# Nanobody mutations against a LysR family regulator

The target is a LysR family transcriptional regulator from Bacillota, possibly a single domain of it: MKAGYSLWIKSDDGTKVFGQGPYRLLVLVDKLGSLNKAASEMGMAYSKALNILKNAERELKIELLEREIGGVKGGGSKLTQEAKDLMEKYERFRNDAAEEIERIYEKYFA

The starting nanobody, numbered sequentially along its chain like the target: QVKLQESGGGLVQPGGSLRLSCASSVPDFLLYTFGWYRQAPGKQRELVAGIGPIGRTNYADSVKGRFTISRDDAKNTVFLQMNSLTTEDTAVYYCNARDFDASRGEGYWGQGTQVTVSS

Computed backbone of the complex, before any changes:
Amino acid sequence: MKAGYSLWIKSDDGTKVFGQGPYRLLVLVDKLGSLNKAASEMGMAYSKALNILKNAERELKIELLEREIGGVKGGGSKLTQEAKDLMEKYERFRNDAAEEIERIYEKYFA
Amino acid sequence: QVKLQESGGGLVQPGGSLRLSCASSVPDFLLYTFGWYRQAPGKQRELVAGIGPIGRTNYADSVKGRFTISRDDAKNTVFLQMNSLTTEDTAVYYCNARDFDASRGEGYWGQGTQVTVSS
């Protein structure tokens, strides 16, 4: 048996800021070069995908997508370095948390 | 039907090199974390190397500096380059694919490929 849980980053008022959804969007933007294609791949509207990322930007006080001249259709989206750093930190956070939760689980239930 | 197919195993002399491949048909390959695990006779299966969707890697201490995991997103394939092999590396090597929310050891598994290091 193993521990089960969900993990995301929340603001002080409890609003979800970053987690699996925003992470997956950023992976797909990096791979597909387009927020519109990334949103389509996830089965969500472009406006919803944009709002998810804008909320994360606002709460984390960083830019996640580079601004591109003339690119308003989502066809030329590129991740900022800050987005790549955030994704790497989140991967490390998730993995380290998983290891510690399993170690704690084994302490009490093994 | 999701399949992971390992290849590239075989017999190699100590100090030699081998490259394992894992062809994957998981849906949304780009979003998956892949890992190579190994199991020697009479031992538990252990994580050898992992690689996330954006290319972040991790390694067991016993293989650091000798093994390199990589992924080719265009070919839906994951690789394990194994250098400076020793008899202690003899095992069946398994490819694993897991979603972001899955714990280690969950997700899809291949059938394994035998690596034998012997003089």

All structures and binding outcomes here are computed predictions, and none has been tested experimentally.

## S103R

Q: Ser103, in the nanobody's CDR3, has no steady contact with the target. What does a long, positively charged arginine do here?

A: The mutant scores about level with the starting design, which remains the template. Arg103 packs against the target's Lys2 and Ala3, hydrogen-bonds to the Ala3 backbone and forms a salt bridge with Glu102. These contacts may only repay the cost of immobilizing a flexible side chain.

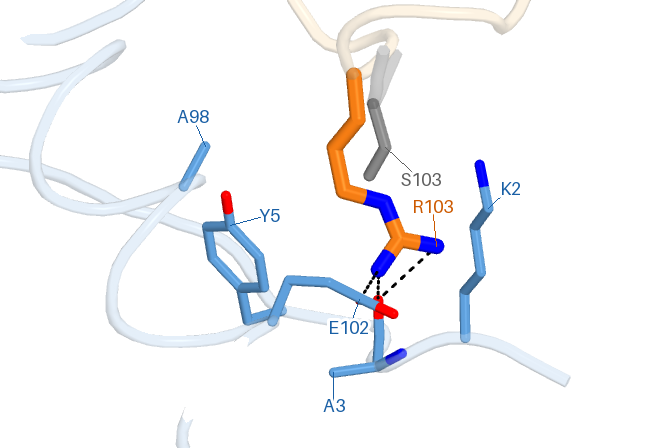
S103R near the target's Lys2, Ala3 and Glu102, with the old side chain in gray, the new one in orange and target residues in blue. Each close-up shows one of several predicted models, with close polar atoms joined by dashes; the text goes by what most predictions agree on, which may be fewer bonds.

## L31I

Q: Leu31 in CDR1 rests against the target's Arg24, Val27 and Leu28. How does its isomer, isoleucine, compare?

A: It ranks far lower, and no reliable binding pose emerges. Isoleucine is similarly hydrophobic but branches closer to the backbone, so this patch probably selects for shape as well as chemistry.

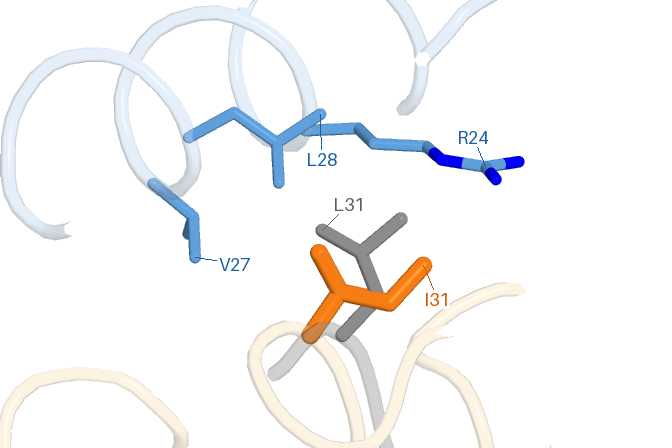
L31I beside the target's Arg24, Val27 and Leu28.

## F100K/G105D

Q: In CDR3, Phe100 packs against the target's Gln20, Tyr23, Tyr90 and Arg94, while Gly105 makes no lasting contact. What follows when they become lysine and aspartate?

A: The predicted effect is strongly negative, and the nanobody's placement becomes uncertain. Trading a well-packed ring for a positive charge near the target's Arg94 is a plausible cause, though losing glycine's flexibility could also matter.

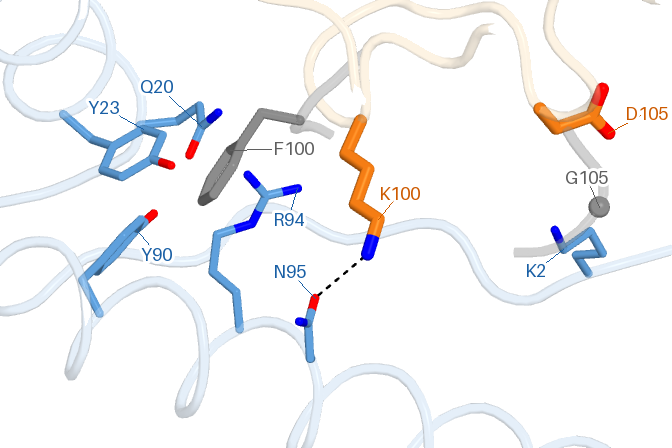
F100K/G105D with the target's Gln20, Tyr23, Tyr90 and Arg94.

## I54N/S103F

Q: Ile54 in CDR2 lies against the target's Met87, Glu88 and Glu91, and Ser103 has no stable partner. How do asparagine at 54 and phenylalanine at 103 fare?

A: The mutant scores far below the template, without a dependable pose. Polar asparagine may be a poor match for the target's methionine and the hydrocarbon portions of its glutamates, but Phe103 could share the responsibility.

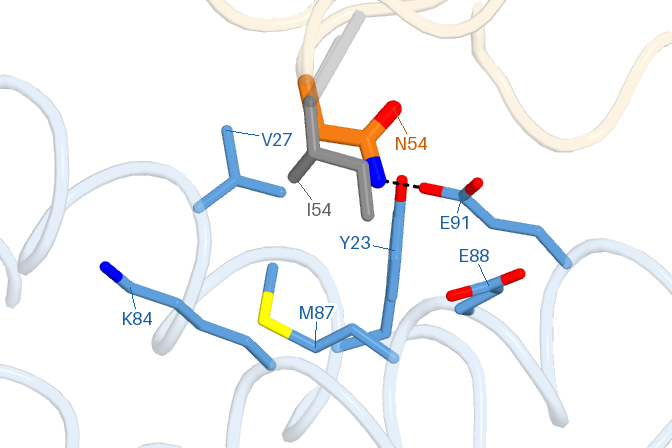
I54N beside the target's Met87, Glu88 and Glu91.

## R104L/G105A

Q: Arg104 in CDR3 forms a salt bridge with the target's Glu99, while neighboring Gly105 has no regular contact. What do leucine and alanine do in their places?

A: Together they are predicted to impair binding severely, leaving the docking unresolved. Leucine cannot form the salt bridge, and alanine may restrict the loop's backbone. Either could contribute.

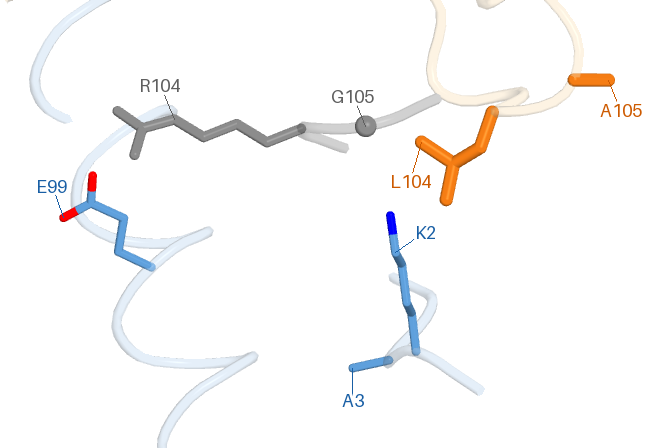
R104L/G105A, overlaid on the earlier design's pose, near the target's Lys2, Ala3 and Glu99.

## I54K/R56K

Q: Ile54 contacts the target's Met87, Glu88 and Glu91. Arg56, also in CDR2, packs against the target's Glu88 and the like-charged Arg92. What if both become lysine?

A: This mutant ranks much lower and has no convincing pose. Despite the nearby glutamates, the lysines may fail to reproduce the packing of branched isoleucine and arginine's flat tip.

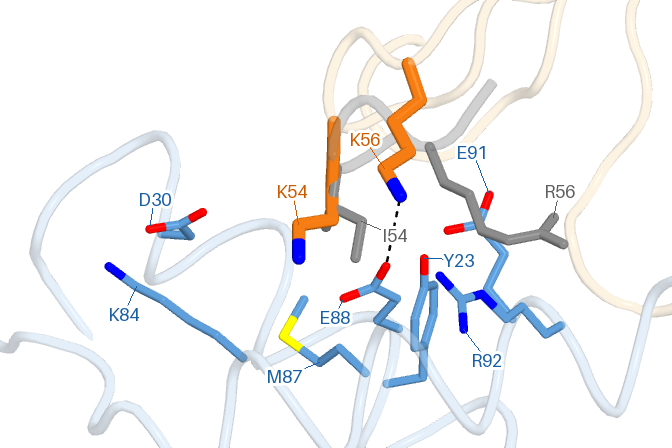
I54K/R56K with the target's Met87, Glu88, Glu91 and Arg92.

## D101F

Q: Asp101 in CDR3 packs against and hydrogen-bonds to the target's Gln20, and makes a backbone hydrogen bond with Arg94. What happens with phenylalanine here?

A: The mutation is predicted to improve binding, and this mutant becomes the template. Phe101 gives up the Gln20 hydrogen bond but keeps the backbone bond, and packs among the target's Gln20, Tyr23, Arg24, Tyr90 and Arg94. Tyrosine rings and long arginine side chains make good walls for an aromatic group, which probably explains the gain.

Nearby, the nanobody's Phe100 leaves the target's Tyr90 and picks up Glu91 and Asn95. Its Arg104 gains a salt bridge with the target's Glu102.

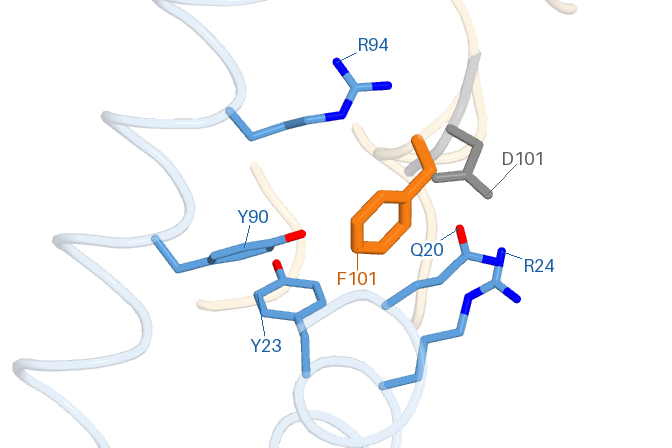
D101F among the target's Gln20, Tyr23, Arg24, Tyr90 and Arg94.

## P53S/F101W

Q: Pro53 in CDR2 packs against the target's Val27 and makes a backbone hydrogen bond with Lys31. Phe101 sits by the target's Tyr23 and Tyr90. What is the effect of serine at 53 and tryptophan at 101?

A: It is predicted to be strongly negative, with no trustworthy pose. Tryptophan may be too large for the site, or serine may loosen a loop that proline held in shape.

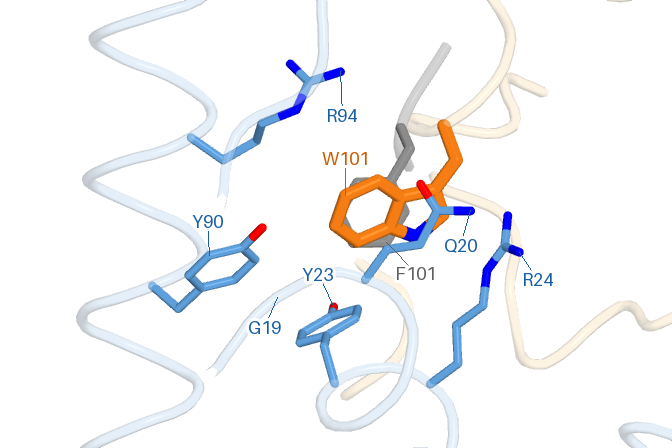
F101W, overlaid on the earlier design's pose, with the target's Gln20, Tyr23, Arg24, Tyr90 and Arg94.

## L30A/F100H

Q: Leu30 in CDR1 contacts the target's Leu28, Lys31 and Leu32, while Phe100 meets its Tyr23, Glu91, Arg94 and Asn95. How do alanine at 30 and histidine at 100 compare?

A: They score far below the template, and the complex cannot be modelled with confidence. Alanine is shorter and histidine more polar, so hydrophobic packing may suffer at either site.

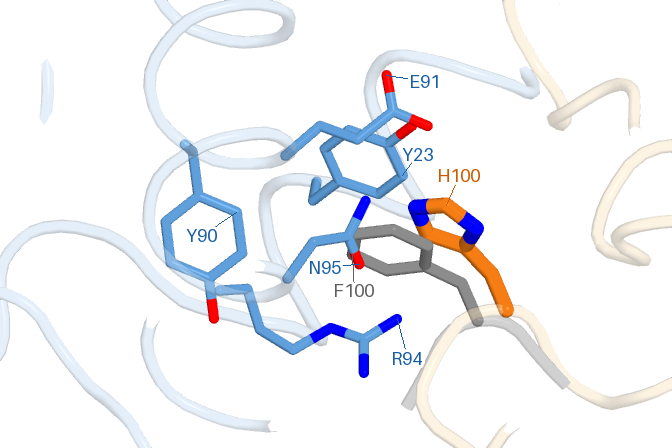
F100H beside the target's Tyr23, Glu91, Arg94 and Asn95.

## Y32L/S103P

Q: Tyr32 in CDR1 makes no steady target contact, and Ser103 now just grazes the target's Lys2, Ala3, Tyr5 and Glu102. What do leucine at 32 and proline at 103 bring?

A: The mutant ranks higher, and both mutations enter the template. Leu32 has no steady contact either, and Pro103 only brushes the target's Glu102, so contacts do not explain the gain. Proline might stiffen CDR3 helpfully, but neither mutation is tested alone.

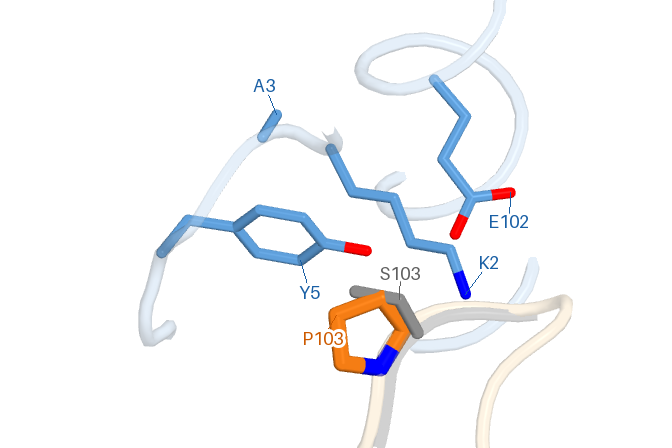
S103P near the target's Lys2, Ala3, Tyr5 and Glu102.

## G52S/R104K

Q: Gly52 in CDR2 has no consistent partner, and Arg104 now touches the target's Lys2, Glu99 and Glu102 only lightly. What comes of serine at 52 and lysine at 104?

A: The predicted effect is positive, and the pair is carried forward in the template. Ser52 hydrogen-bonds to the target's Glu91, and Lys104 forms a salt bridge with its Glu99. A hydroxyl and an amine both suit carboxylates, so either or both may account for the gain.

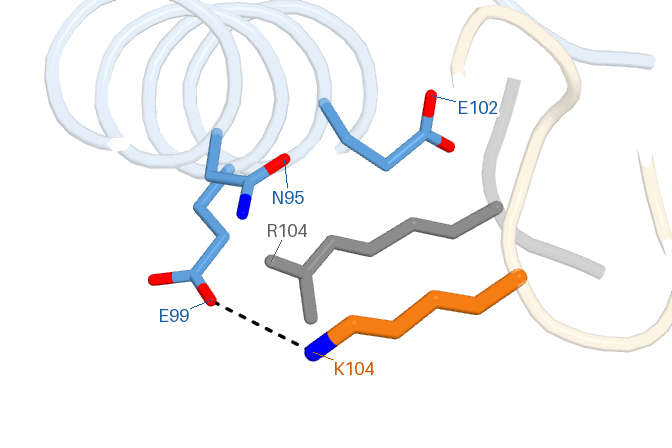
R104K near the target's Asn95, Glu99 and Glu102.

## F100Y

Q: Phe100 packs against the target's Tyr23, Glu91, Arg94 and Asn95. What does tyrosine's added hydroxyl do?

A: The predicted effect is roughly neutral, so the template keeps phenylalanine. Tyr100 retains most of the packing and hydrogen-bonds to the target's Asn95 and the Glu91 backbone, while the nanobody's Ile54 gains contact with the target's Tyr23. The new bonds may simply replace those the same groups would make with water.

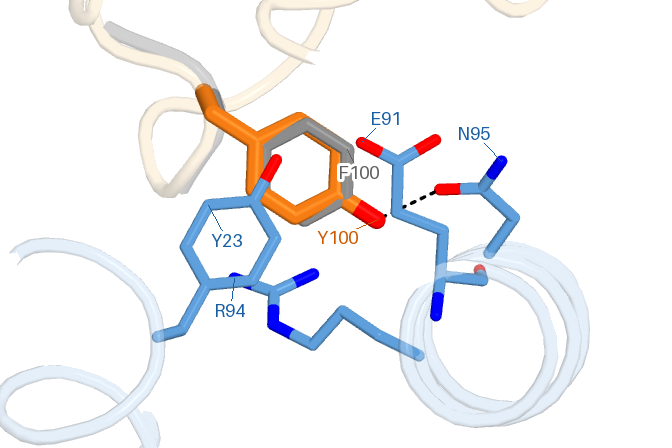
F100Y beside the target's Tyr23, Glu91, Arg94 and Asn95.

## I54K/F101T

Q: Ile54 covers the target's Met87, Glu88 and Glu91, and Phe101 fills the site by its Tyr23 and Tyr90. How does the nanobody fare with lysine at 54 and threonine at 101?

A: It ranks far lower, with no well-defined pose. Small threonine probably leaves much of the ring's space empty, and lysine puts a charge where a hydrophobic side chain sat. Their effects cannot be separated.

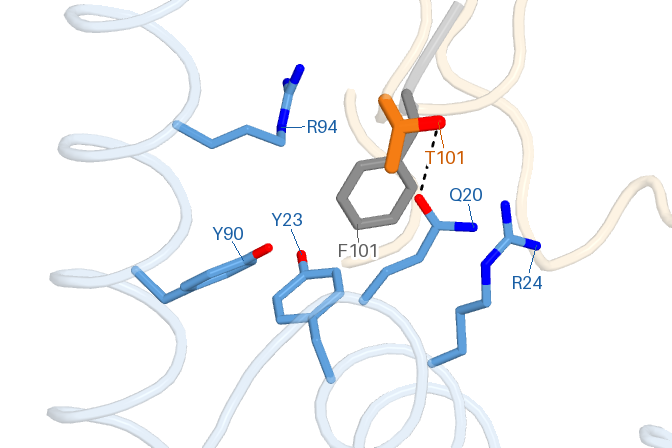
F101T among the target's Gln20, Tyr23, Arg24, Tyr90 and Arg94.

## I54G

Q: What happens when glycine removes the Ile54 side chain that lies against the target's Met87, Glu88 and Glu91?

A: The mutant scores below the template. Gly54 makes a backbone hydrogen bond with the target's Glu91, but the packing is gone. Because this mutation stands alone, it suggests that isoleucine contributes more than the new bond can replace.

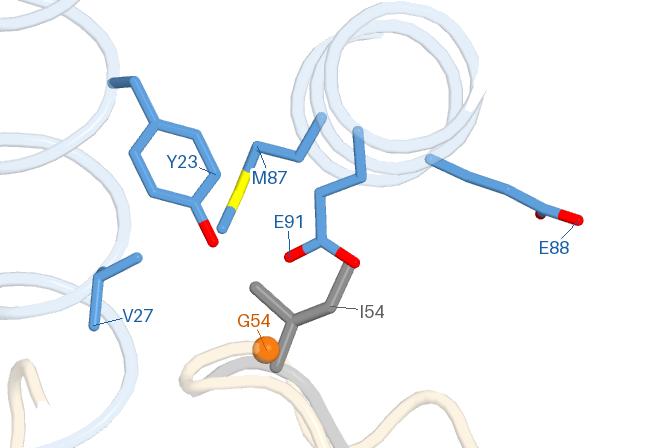
I54G beside the target's Met87, Glu88 and Glu91.

## I54R/K104N

Q: Ile54 packs by the target's Met87, Glu88 and Glu91, and Lys104 pairs with its Glu99. What do arginine at 54 and asparagine at 104 do?

A: They are predicted to impair binding greatly. Arg54 packs against the target's Val27 and Met87 and forms a salt bridge with Glu91, while the nanobody's Arg56 gains one with the target's Glu88.

However, the nanobody's Ser52 loses its bond to the target's Glu91, and its Pro53 and Arg56 lose their packing against the target's Val27 and Arg92, respectively. Asn104 has no salt bridge and merely skims the target's Lys2. These losses apparently outweigh the new charge pairs.

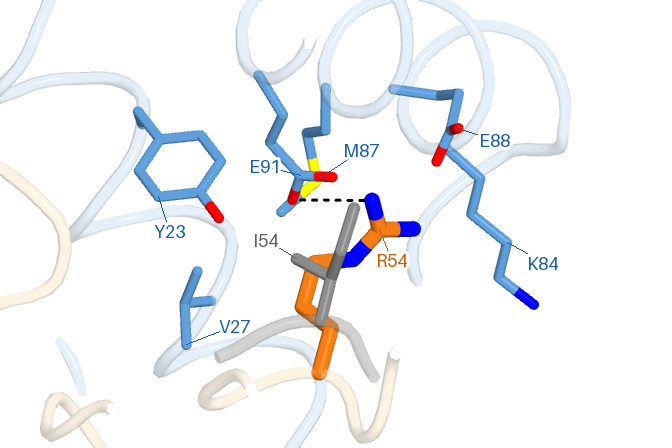
I54R with the target's Val27, Met87, Glu88 and Glu91.

## I54K/F101G

Q: Ile54 rests on the target's Met87, Glu88 and Glu91, and Phe101 on its Gln20, Tyr23, Arg24, Tyr90 and Arg94. What about lysine at 54 with glycine at 101?

A: The mutant scores far below the template, and no credible pose is found. Glycine removes the ring altogether and may loosen CDR3. Lys54 could contribute too, though it is only ever tested alongside another mutation.

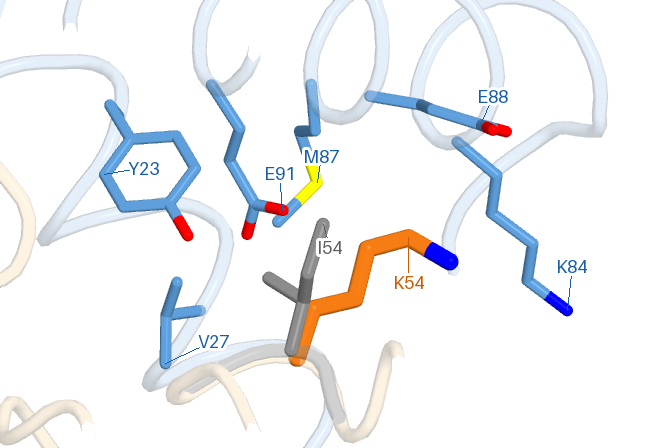
I54K beside the target's Met87, Glu88 and Glu91.

## L31D

Q: Leu31 packs against the target's Arg24, Val27 and Leu28. How does a negatively charged aspartate fare near that arginine?

A: It ranks much lower. Asp31 keeps contact only with the target's Leu28 and forms no salt bridge with Arg24, although the nanobody's Leu30 gains a backbone hydrogen bond with the target's Lys31. As with isoleucine, the likely problem is losing leucine's particular fit, here compounded by a charge on a hydrophobic patch.

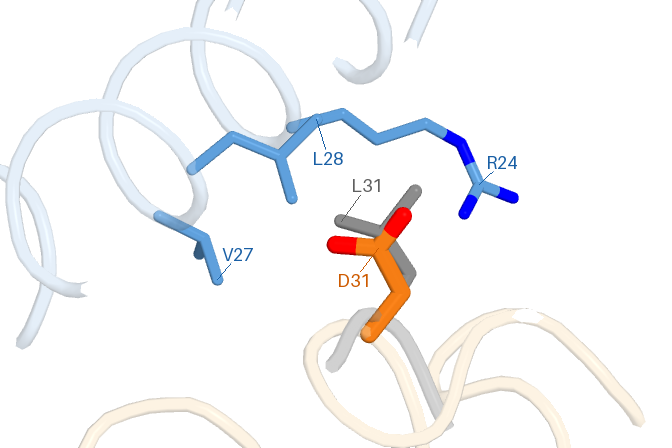
L31D beside the target's Arg24, Val27 and Leu28.

## What this target wants from a binder

The best design carries Y32L/G52S/D101F/S103P/R104K and ranks far higher than the starting nanobody, with a confidently predicted interface.

Its sequence is: QVKLQESGGGLVQPGGSLRLSCASSVPDFLLLTFGWYRQAPGKQRELVAGISPIGRTNYADSVKGRFTISRDDAKNTVFLQMNSLTTEDTAVYYCNARDFFAPKGEGYWGQGTQVTVSS

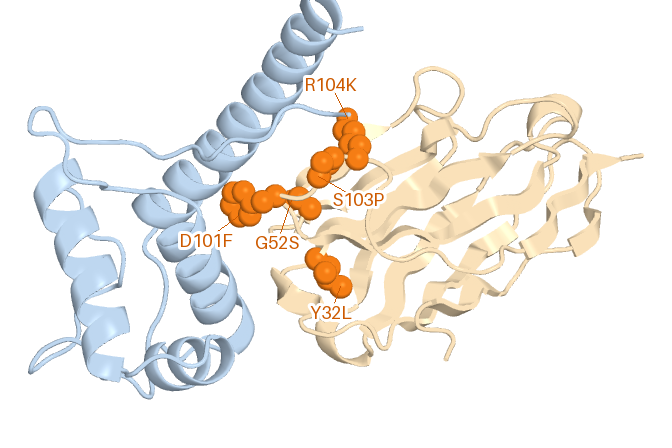
The final complex, with the target in pale blue, the nanobody in pale orange and side chains that differ from the start as orange spheres.

The predictions favor well-fitted hydrophobic side chains against the target's helices. Single mutations give the clearest evidence: phenylalanine at nanobody position 101 by the target's Tyr23 and Tyr90, leucine at 31 on its Val27 and Leu28, and isoleucine at 54 by its Met87. Position 100 accepts phenylalanine or tyrosine. The nanobody's Leu30 and Pro53 add further packing, although neither is tested alone.

Around this core, the favored design offers a small hydrogen-bond donor at 52 for the target's Glu91 and a positive charge at 104 for its Glu99. The nanobody's Arg56, Asp73 and Asp99 pair with the target's Glu91, Lys31 and Arg24, respectively. Leu32 and Pro103 are favored together for reasons that remain unclear.

The predictions argue against reshaping or charging position 31 and against removing the side chain at 54. Less directly, they disfavor polar or charged residues at 54, lysine or histidine at 100, tryptophan, threonine or glycine at 101, and neutral residues at 104. They give little reward for extra hydrogen bonds or salt bridges alone, and disfavor those that come at the expense of packing.